# Editing a minibinder against D-hexose-6-phosphate mutarotase

The target is D-hexose-6-phosphate mutarotase from Undibacterium.

Target sequence: MMNNNKKTNTDWIALHTKNHARCNIRVQGAHIASWSPAGRDEQLFMSRLASPDQRQPLRGGIPVIFPQFADLGPLPKHGFARTAIWRLEDVQQNDDAASATLVLTDTPESMQLWPHSFTATIRITLTDHALQVDWQVRNEGVQTMSFQAALHTYFRVAEGQFATILGLANSPSYDKLTQANAAASGMDQLIVKNAIDSIYAQTPDHLILQTGLGELQIDKHGFPDTVVWTPWDEGARQIADLADDEGRAFICVEAACVNVPITLSPQQNWNGSMKLGCSEE

Starting binder: MIKRKIETVEVEGVPVTVEVDQIGIPLFVAAGSDPPRVFLVTVEPDPDDDSDDAELDATITVEPAN

Structure prediction before any mutation:
Amino acid sequence: MMNNNKKTNTDWIALHTKNHARCNIRVQGAHIASWSPAGRDEQLFMSRLASPDQRQPLRGGIPVIFPQFADLGPLPKHGFARTAIWRLEDVQQNDDAASATLVLTDTPESMQLWPHSFTATIRITLTDHALQVDWQVRNEGVQTMSFQAALHTYFRVAEGQFATILGLANSPSYDKLTQANAAASGMDQLIVKNAIDSIYAQTPDHLILQTGLGELQIDKHGFPDTVVWTPWDEGARQIADLADDEGRAFICVEAACVNVPITLSPQQNWNGSMKLGCSEE
Amino acid sequence: MIKRKIETVEVEGVPVTVEVDQIGIPLFVAAGSDPPRVFLVTVEPDPDDDSDDAELDATITVEPAN
Repeated sequence: MMNNNKKTNTDWIALHTKNHARCNIRVQGAHIASWSPAGRDEQLFMSRLASPDQRQPLRGGIPVIFPQFADLGPLPKHGFARTAIWRLEDVQQNDDAASATLVLTDTPESMQLWPHSFTATIRITLTDHALQVDWQVRNEGVQTMSFQAALHTYFRVAEGQFATILGLANSPSYDKLTQANAAASGMDQLIVKNAIDSIYAQTPDHLILQTGLGELQIDKHGFPDTVVWTPWDEGARQIADLADDEGRAFICVEAACVNVPITLSPQQNWNGSMKLGCSEE
Repeated sequence: MIKRKIETVEVEGVPVTVEVDQIGIPLFVAAGSDPPRVFLVTVEPDPDDDSDDAELDATITVEPAN
């Protein structure tokens, strides 16, 4: 009789719905590399220079950022979750949805970097018109832990278009390019026409993104912050795994918890989620 | 030159077409069946691939997740 070991012996998990929505997930990093809603083109960016080396994360898709955001701590940039091998624990399918559940726990290597025992569980669910990521972190140890988390989504931007984000009017930000804080803009639309690298604080759970590839709705919980990043022309030339002409090809809009790290007592859980949905427009 | 491989394999009577690029990313996975499905895809580049042709030398394995 075939056992559950075959679910742990794969590089990729491909989710497919009856009306041909598609999502590809690499077990390394629990990394969603592609998403096409039913009847729609690919929504996620992947650099044509993304590295095949499993020691490096893919430049695109949805990297999982844990337990550190960027260089905001003593760990390697963005932590270790995006380069770790996650275990496929479960798959489910019904008339409307396909899903996969991946699990990461502490290892001798992670304990040397971040001496905390944990279980991180990510469930990825695909329907015809939505992609949902449900994330739980449990403190399995006997000490309080503190961490940052983000879903670092690379959205494709149509050639010749500017990404527009709705929902950030009342959110203050930190601009990493100028190292300056900014008060809330009061403007309904953020139209991205230059390099941007900003952490928006206490953002709404519902955002709208317009990329020229159709409108997307971003619904999040447990992620009070939103990071907006794209390198533009000059920034792309400075990034080795990004082609020089890809600086306008994407916008990162990240569901994040960065400004106030998550703190868990032993046996406590944190739950975060992000749902990407298609507008019928 | 960007090497690619496209392969159609039969998975429990269902044809599944996979296209992969040279870094091993599935560009698409298409199945000819309803309802929603989960597939397990393994891409193993041939470590001895030193050919100049445009086709990626790799083994693609596709399994149903049931």

All structures here are computer models, and every effect on binding is predicted from them rather than measured.

## The binder's fourth strand

Trial 1. What does P45Y do in the fourth strand, where the binder's proline has no steady target contact?

Result: Predicted affinity rises, and this variant becomes the parent sequence, the running best on which edits are made. Y45 packs against target T8 and P52 and forms a backbone hydrogen bond with T8. Binder V43 switches its backbone bond from target D11 to T10. Tyrosine offers a ring and the backbone NH that proline lacks, which probably helps secure the strand.

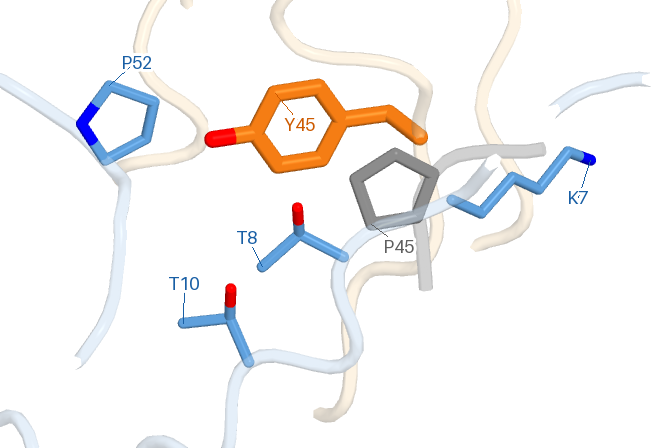
P45Y near target T8 and P52, with the old side chain gray, the new one orange and target residues blue. These views use one predicted model apiece and draw its polar contacts as dashes; the text follows the consensus of the predictions, so the two can differ.

Trial 2. What about Y45P+A54P, replacing the tyrosine that contacts target T8 and P52 and a loop alanine with no steady contact?

Result: Predicted binding is reduced, so the parent sequence stays. Neither proline holds a contact. Undoing the previous edit is the likely cause, though A54P may contribute.

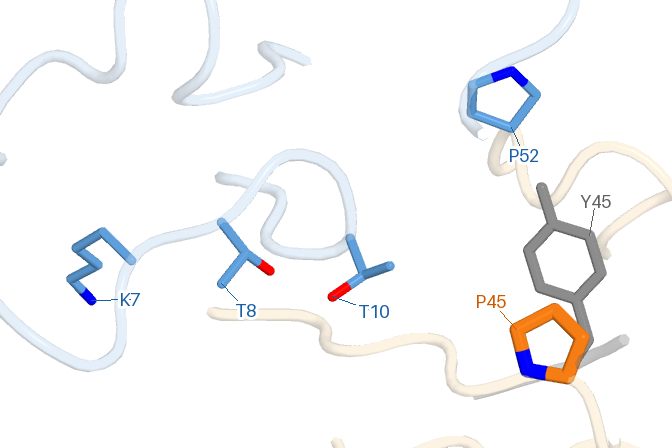
Y45P near target T8 and P52.

Trial 3. Binder V43 pairs with the backbone of target T10, and binder E44 packs against target K7 and N9. How does V43A+E44D fare?

Result: Predicted affinity falls sharply. Both shorter residues only graze the target, although binder D57 gains a salt bridge to target K6. Alanine and aspartate favor strands less than the residues they replace, which may loosen the pairing.

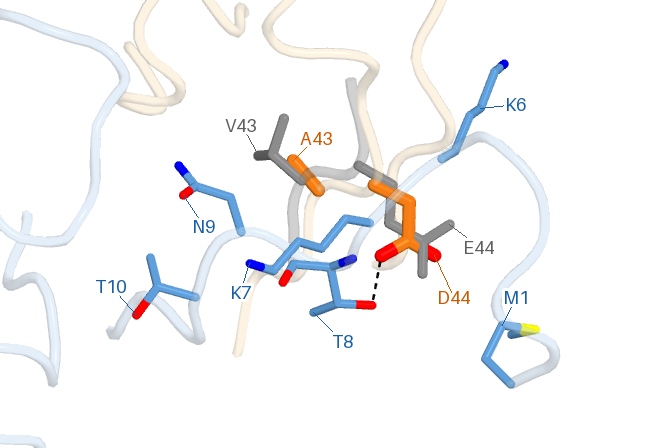
V43A+E44D near target K7, N9 and T10.

## The central strands and their neighbors

Trial 4. What follows from K3R+A30Y? The first-strand lysine has no steady contact, while the third-strand alanine rests against target H16.

Result: The variant is predicted to bind far worse. It has no reliable placement on the target, so contacts cannot explain the loss.

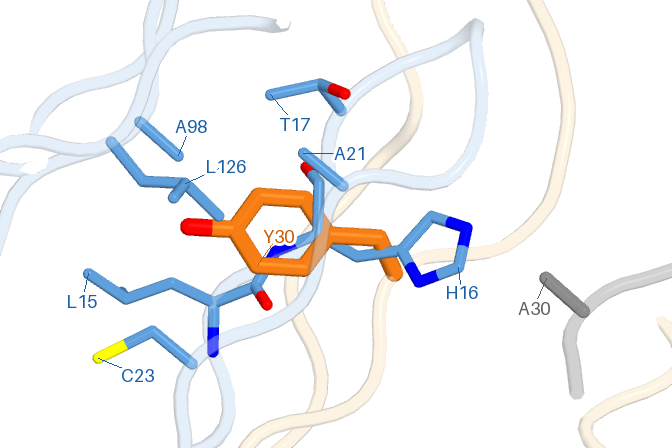
A30Y overlaid on the parent sequence's pose, near target L15, H16 and T17.

Trial 5. Binder F39 shares a backbone hydrogen bond with target A14, and binder E44 lies against target K7 and N9. What does F39N+E44Y change?

Result: Predicted binding is greatly reduced. Y44 keeps its neighbors and adds target M2, but N39 loses the A14 bond, and binder R37 loses its bond to target H16. Asparagine, a poor strand former, may unsettle this stretch.

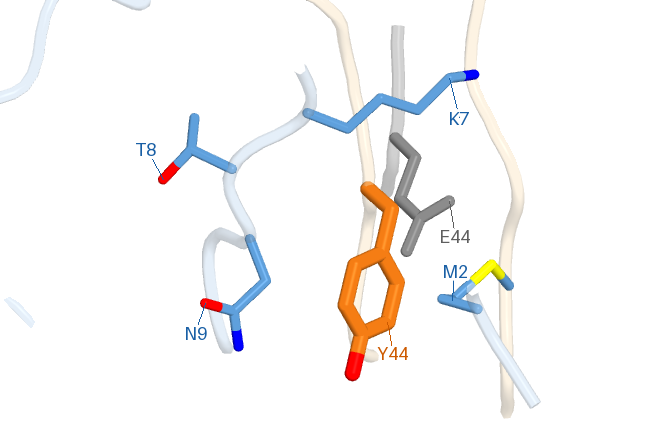
E44Y near target M2, K7 and N9.

Trial 6. How about F28T+R37H? The third-strand phenylalanine packs against target A14 and N24, and the loop arginine pairs with the backbone of target H16.

Result: Predicted affinity decreases steeply, and no dependable pose emerges. Lost aromatic packing could matter, but the edits cannot be separated.

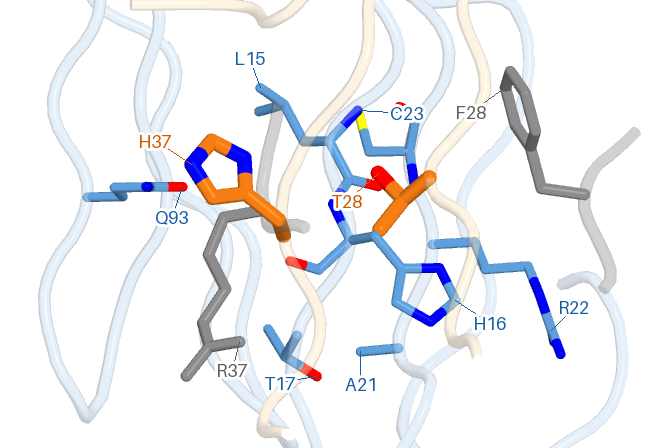
F28T+R37H overlaid on the parent sequence's pose, near target H16, R22 and Q93.

Trial 7. With binder A30 against target H16, and binder loop residue V38 against target L15 and V91, what does A30Q+V38M do?

Result: It is predicted to bind much more weakly. Its position on the target is uncertain, leaving the cause unresolved.

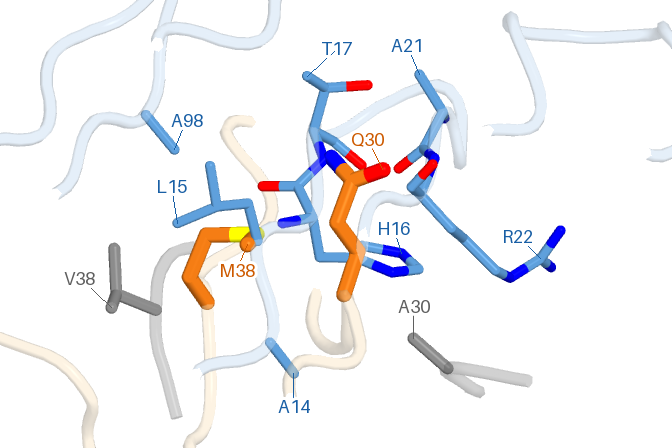
A30Q+V38M overlaid on the parent sequence's pose, near target L15, H16 and R22.

## Around the binder's second strand

Trial 8. What happens with D21I+I25G? The second-strand aspartate has no steady contact, and the loop isoleucine packs against target W12 and M46.

Result: The variant is predicted to bind more tightly and becomes the parent sequence. The pose shifts: G25 bonds to the backbone of target R48, and binder P26 leaves target W12 and N24 for M46, R48 and A50. Glycine's flexibility may permit this, although I21, still without a contact, could help indirectly.

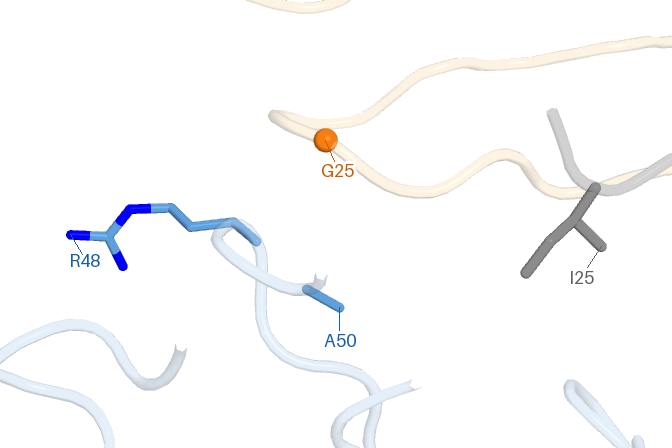
I25G near target R48 and A50, with the old binder overlaid on the new pose.

Trial 9. Binder P26 now sits against target M46, R48 and A50, while binder L27 brushes target T10 and W12. How does P26L+L27I compare?

Result: Predicted affinity decreases. L26 packs against target A50, Q54 and L58, and I27 against T10, but binder G25 loses its R48 bond. Proline's rigidity may have held the loop in place.

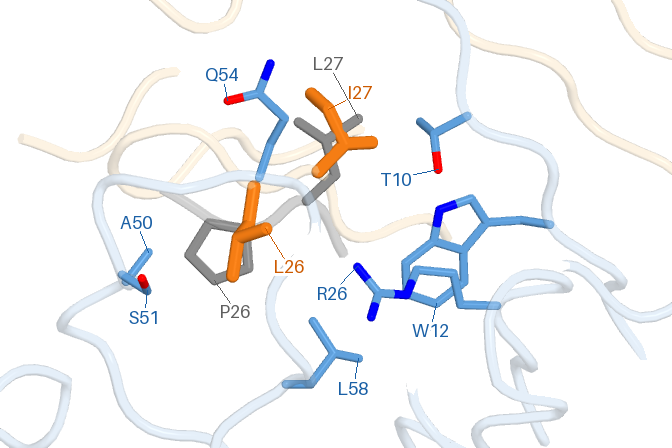
P26L+L27I near target T10, A50 and L58, with the old binder overlaid on the new pose.

Trial 10. What comes of I23H+Y45V, where the second-strand isoleucine grazes target R48 and the tyrosine pairs with target T8?

Result: Predicted affinity drops heavily. H23 packs against R48, but the backbone bonds to R48 and T8 both disappear. Valine has a backbone NH, so tyrosine's side chain may also matter for the T8 pairing.

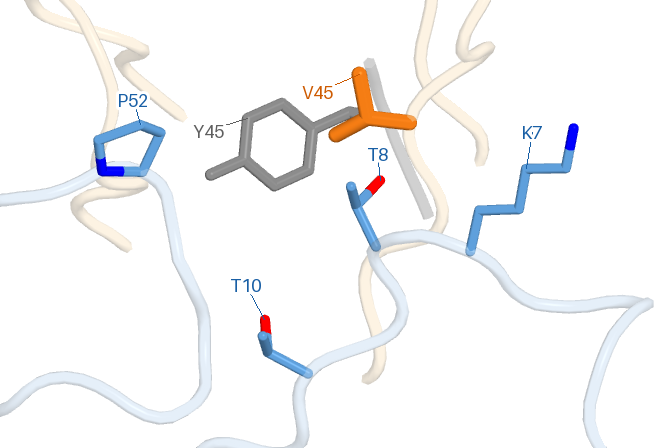
Y45V near target T8 and P52.

## The binder's loops and third strand

Trial 11. In the binder's loops, P36 lies against target T17 and K18, and D46 against target K6. What does P36I+D46P bring?

Result: Predicted binding is much reduced. I36 merely brushes target Q93, and P46 contacts target K7 instead. Moving proline between these loops may distort either one.

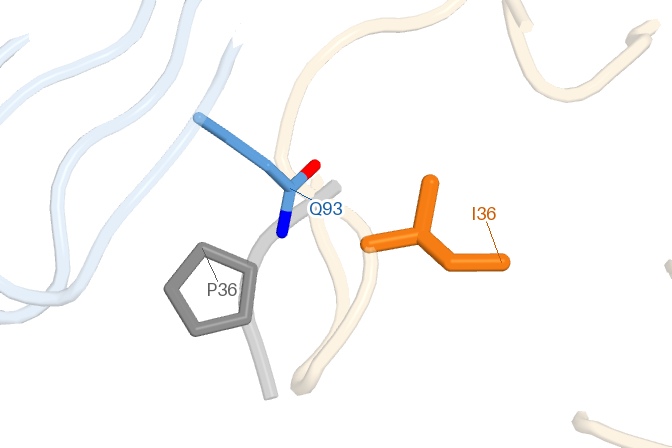
P36I near target Q93, with the old binder overlaid on the new pose.

Trial 12. Binder G32 ends the third strand and S33 follows it, both hardly touching target H16. How does G32S+S33L fare?

Result: The variant is predicted to bind far worse. The model cannot place it confidently, so contacts offer no explanation.

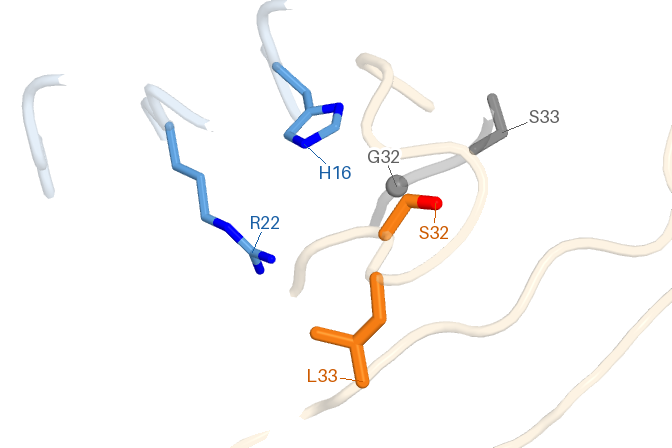
G32S+S33L overlaid on the parent sequence's pose, near target H16 and R22.

Trial 13. What about I23W+A30D, where the isoleucine skims target R48 and the alanine now rests against target R22?

Result: Predicted affinity falls. D30 forms a salt bridge with R22 and W23 reaches target P52, but binder G25 and P26 lose their hold on R48. That loss may outweigh the gains.

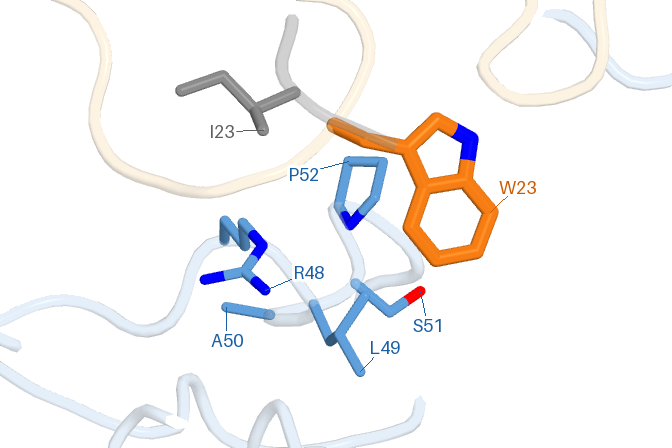
I23W near target R48 and P52, with the old binder overlaid on the new pose.

Trial 14. Binder A30 contacts target R22, and binder G32 grazes target H16. What does A30F+G32E do?

Result: Predicted binding is improved, making this the parent sequence. F30 packs against R22. E32 forms a salt bridge with R22, hydrogen-bonds to target H20 and rests against H16. Binder V29 gains a backbone hydrogen bond to target N24, as do binder A31 and S33 to H16. An aromatic ring and a carboxylate plausibly both suit the arginine, though neither edit is tested alone.

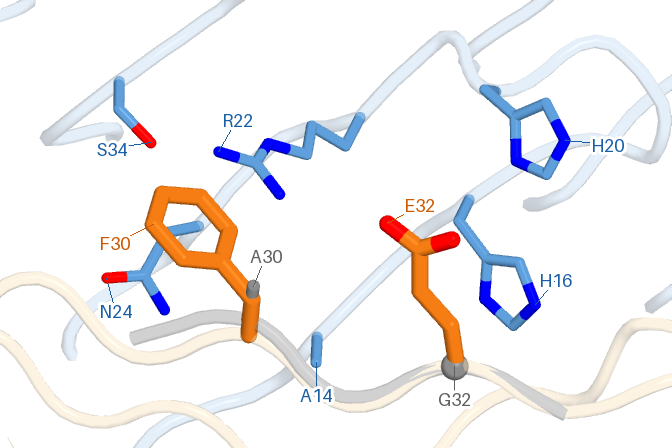
A30F+G32E near target H16, H20 and R22.

Trial 15. The backbone of binder A31 hydrogen-bonds to target H16. What is the effect of A31M?

Result: The variant is predicted to bind more weakly. M31 packs against target A14, but its H16 bond, binder E32's salt bridge and binder F39's pairing with A14 all vanish. The longer side chain probably crowds this spot.

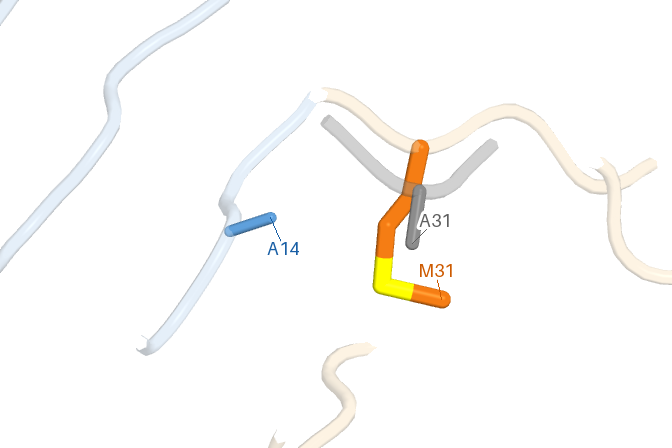
A31M near target A14.

## What the target wants

The best design, from trial 14, carries D21I+I25G+A30F+G32E+P45Y and is predicted to bind far better than the start.

Final binder: MIKRKIETVEVEGVPVTVEVIQIGGPLFVFAESDPPRVFLVTVEYDPDDDSDDAELDATITVEPAN

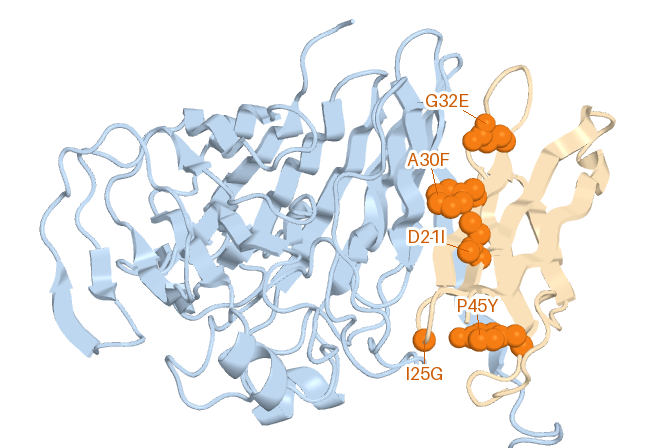
The final complex, with the target pale blue, the binder pale orange and side chains changed from the start as orange spheres.

The predictions favor an unbroken strand pairing: binder F39, V41, V43 and Y45 against target A14, W12, T10 and T8. Strand-forming side chains suit this run, with tyrosine preferred at 45 and glutamate retained at 44.

They also favor flexible G25 and rigid P26 beside target R48, and aromatic F30 with acidic E32 at target R22, separated by a small residue at 31. Binder F28, P36 and V38 supply nonpolar packing, though each is only replaced alongside another edit.

Avoid proline at binder position 45, bulk at 31, and new side-chain contacts that come at the cost of backbone hydrogen bonds.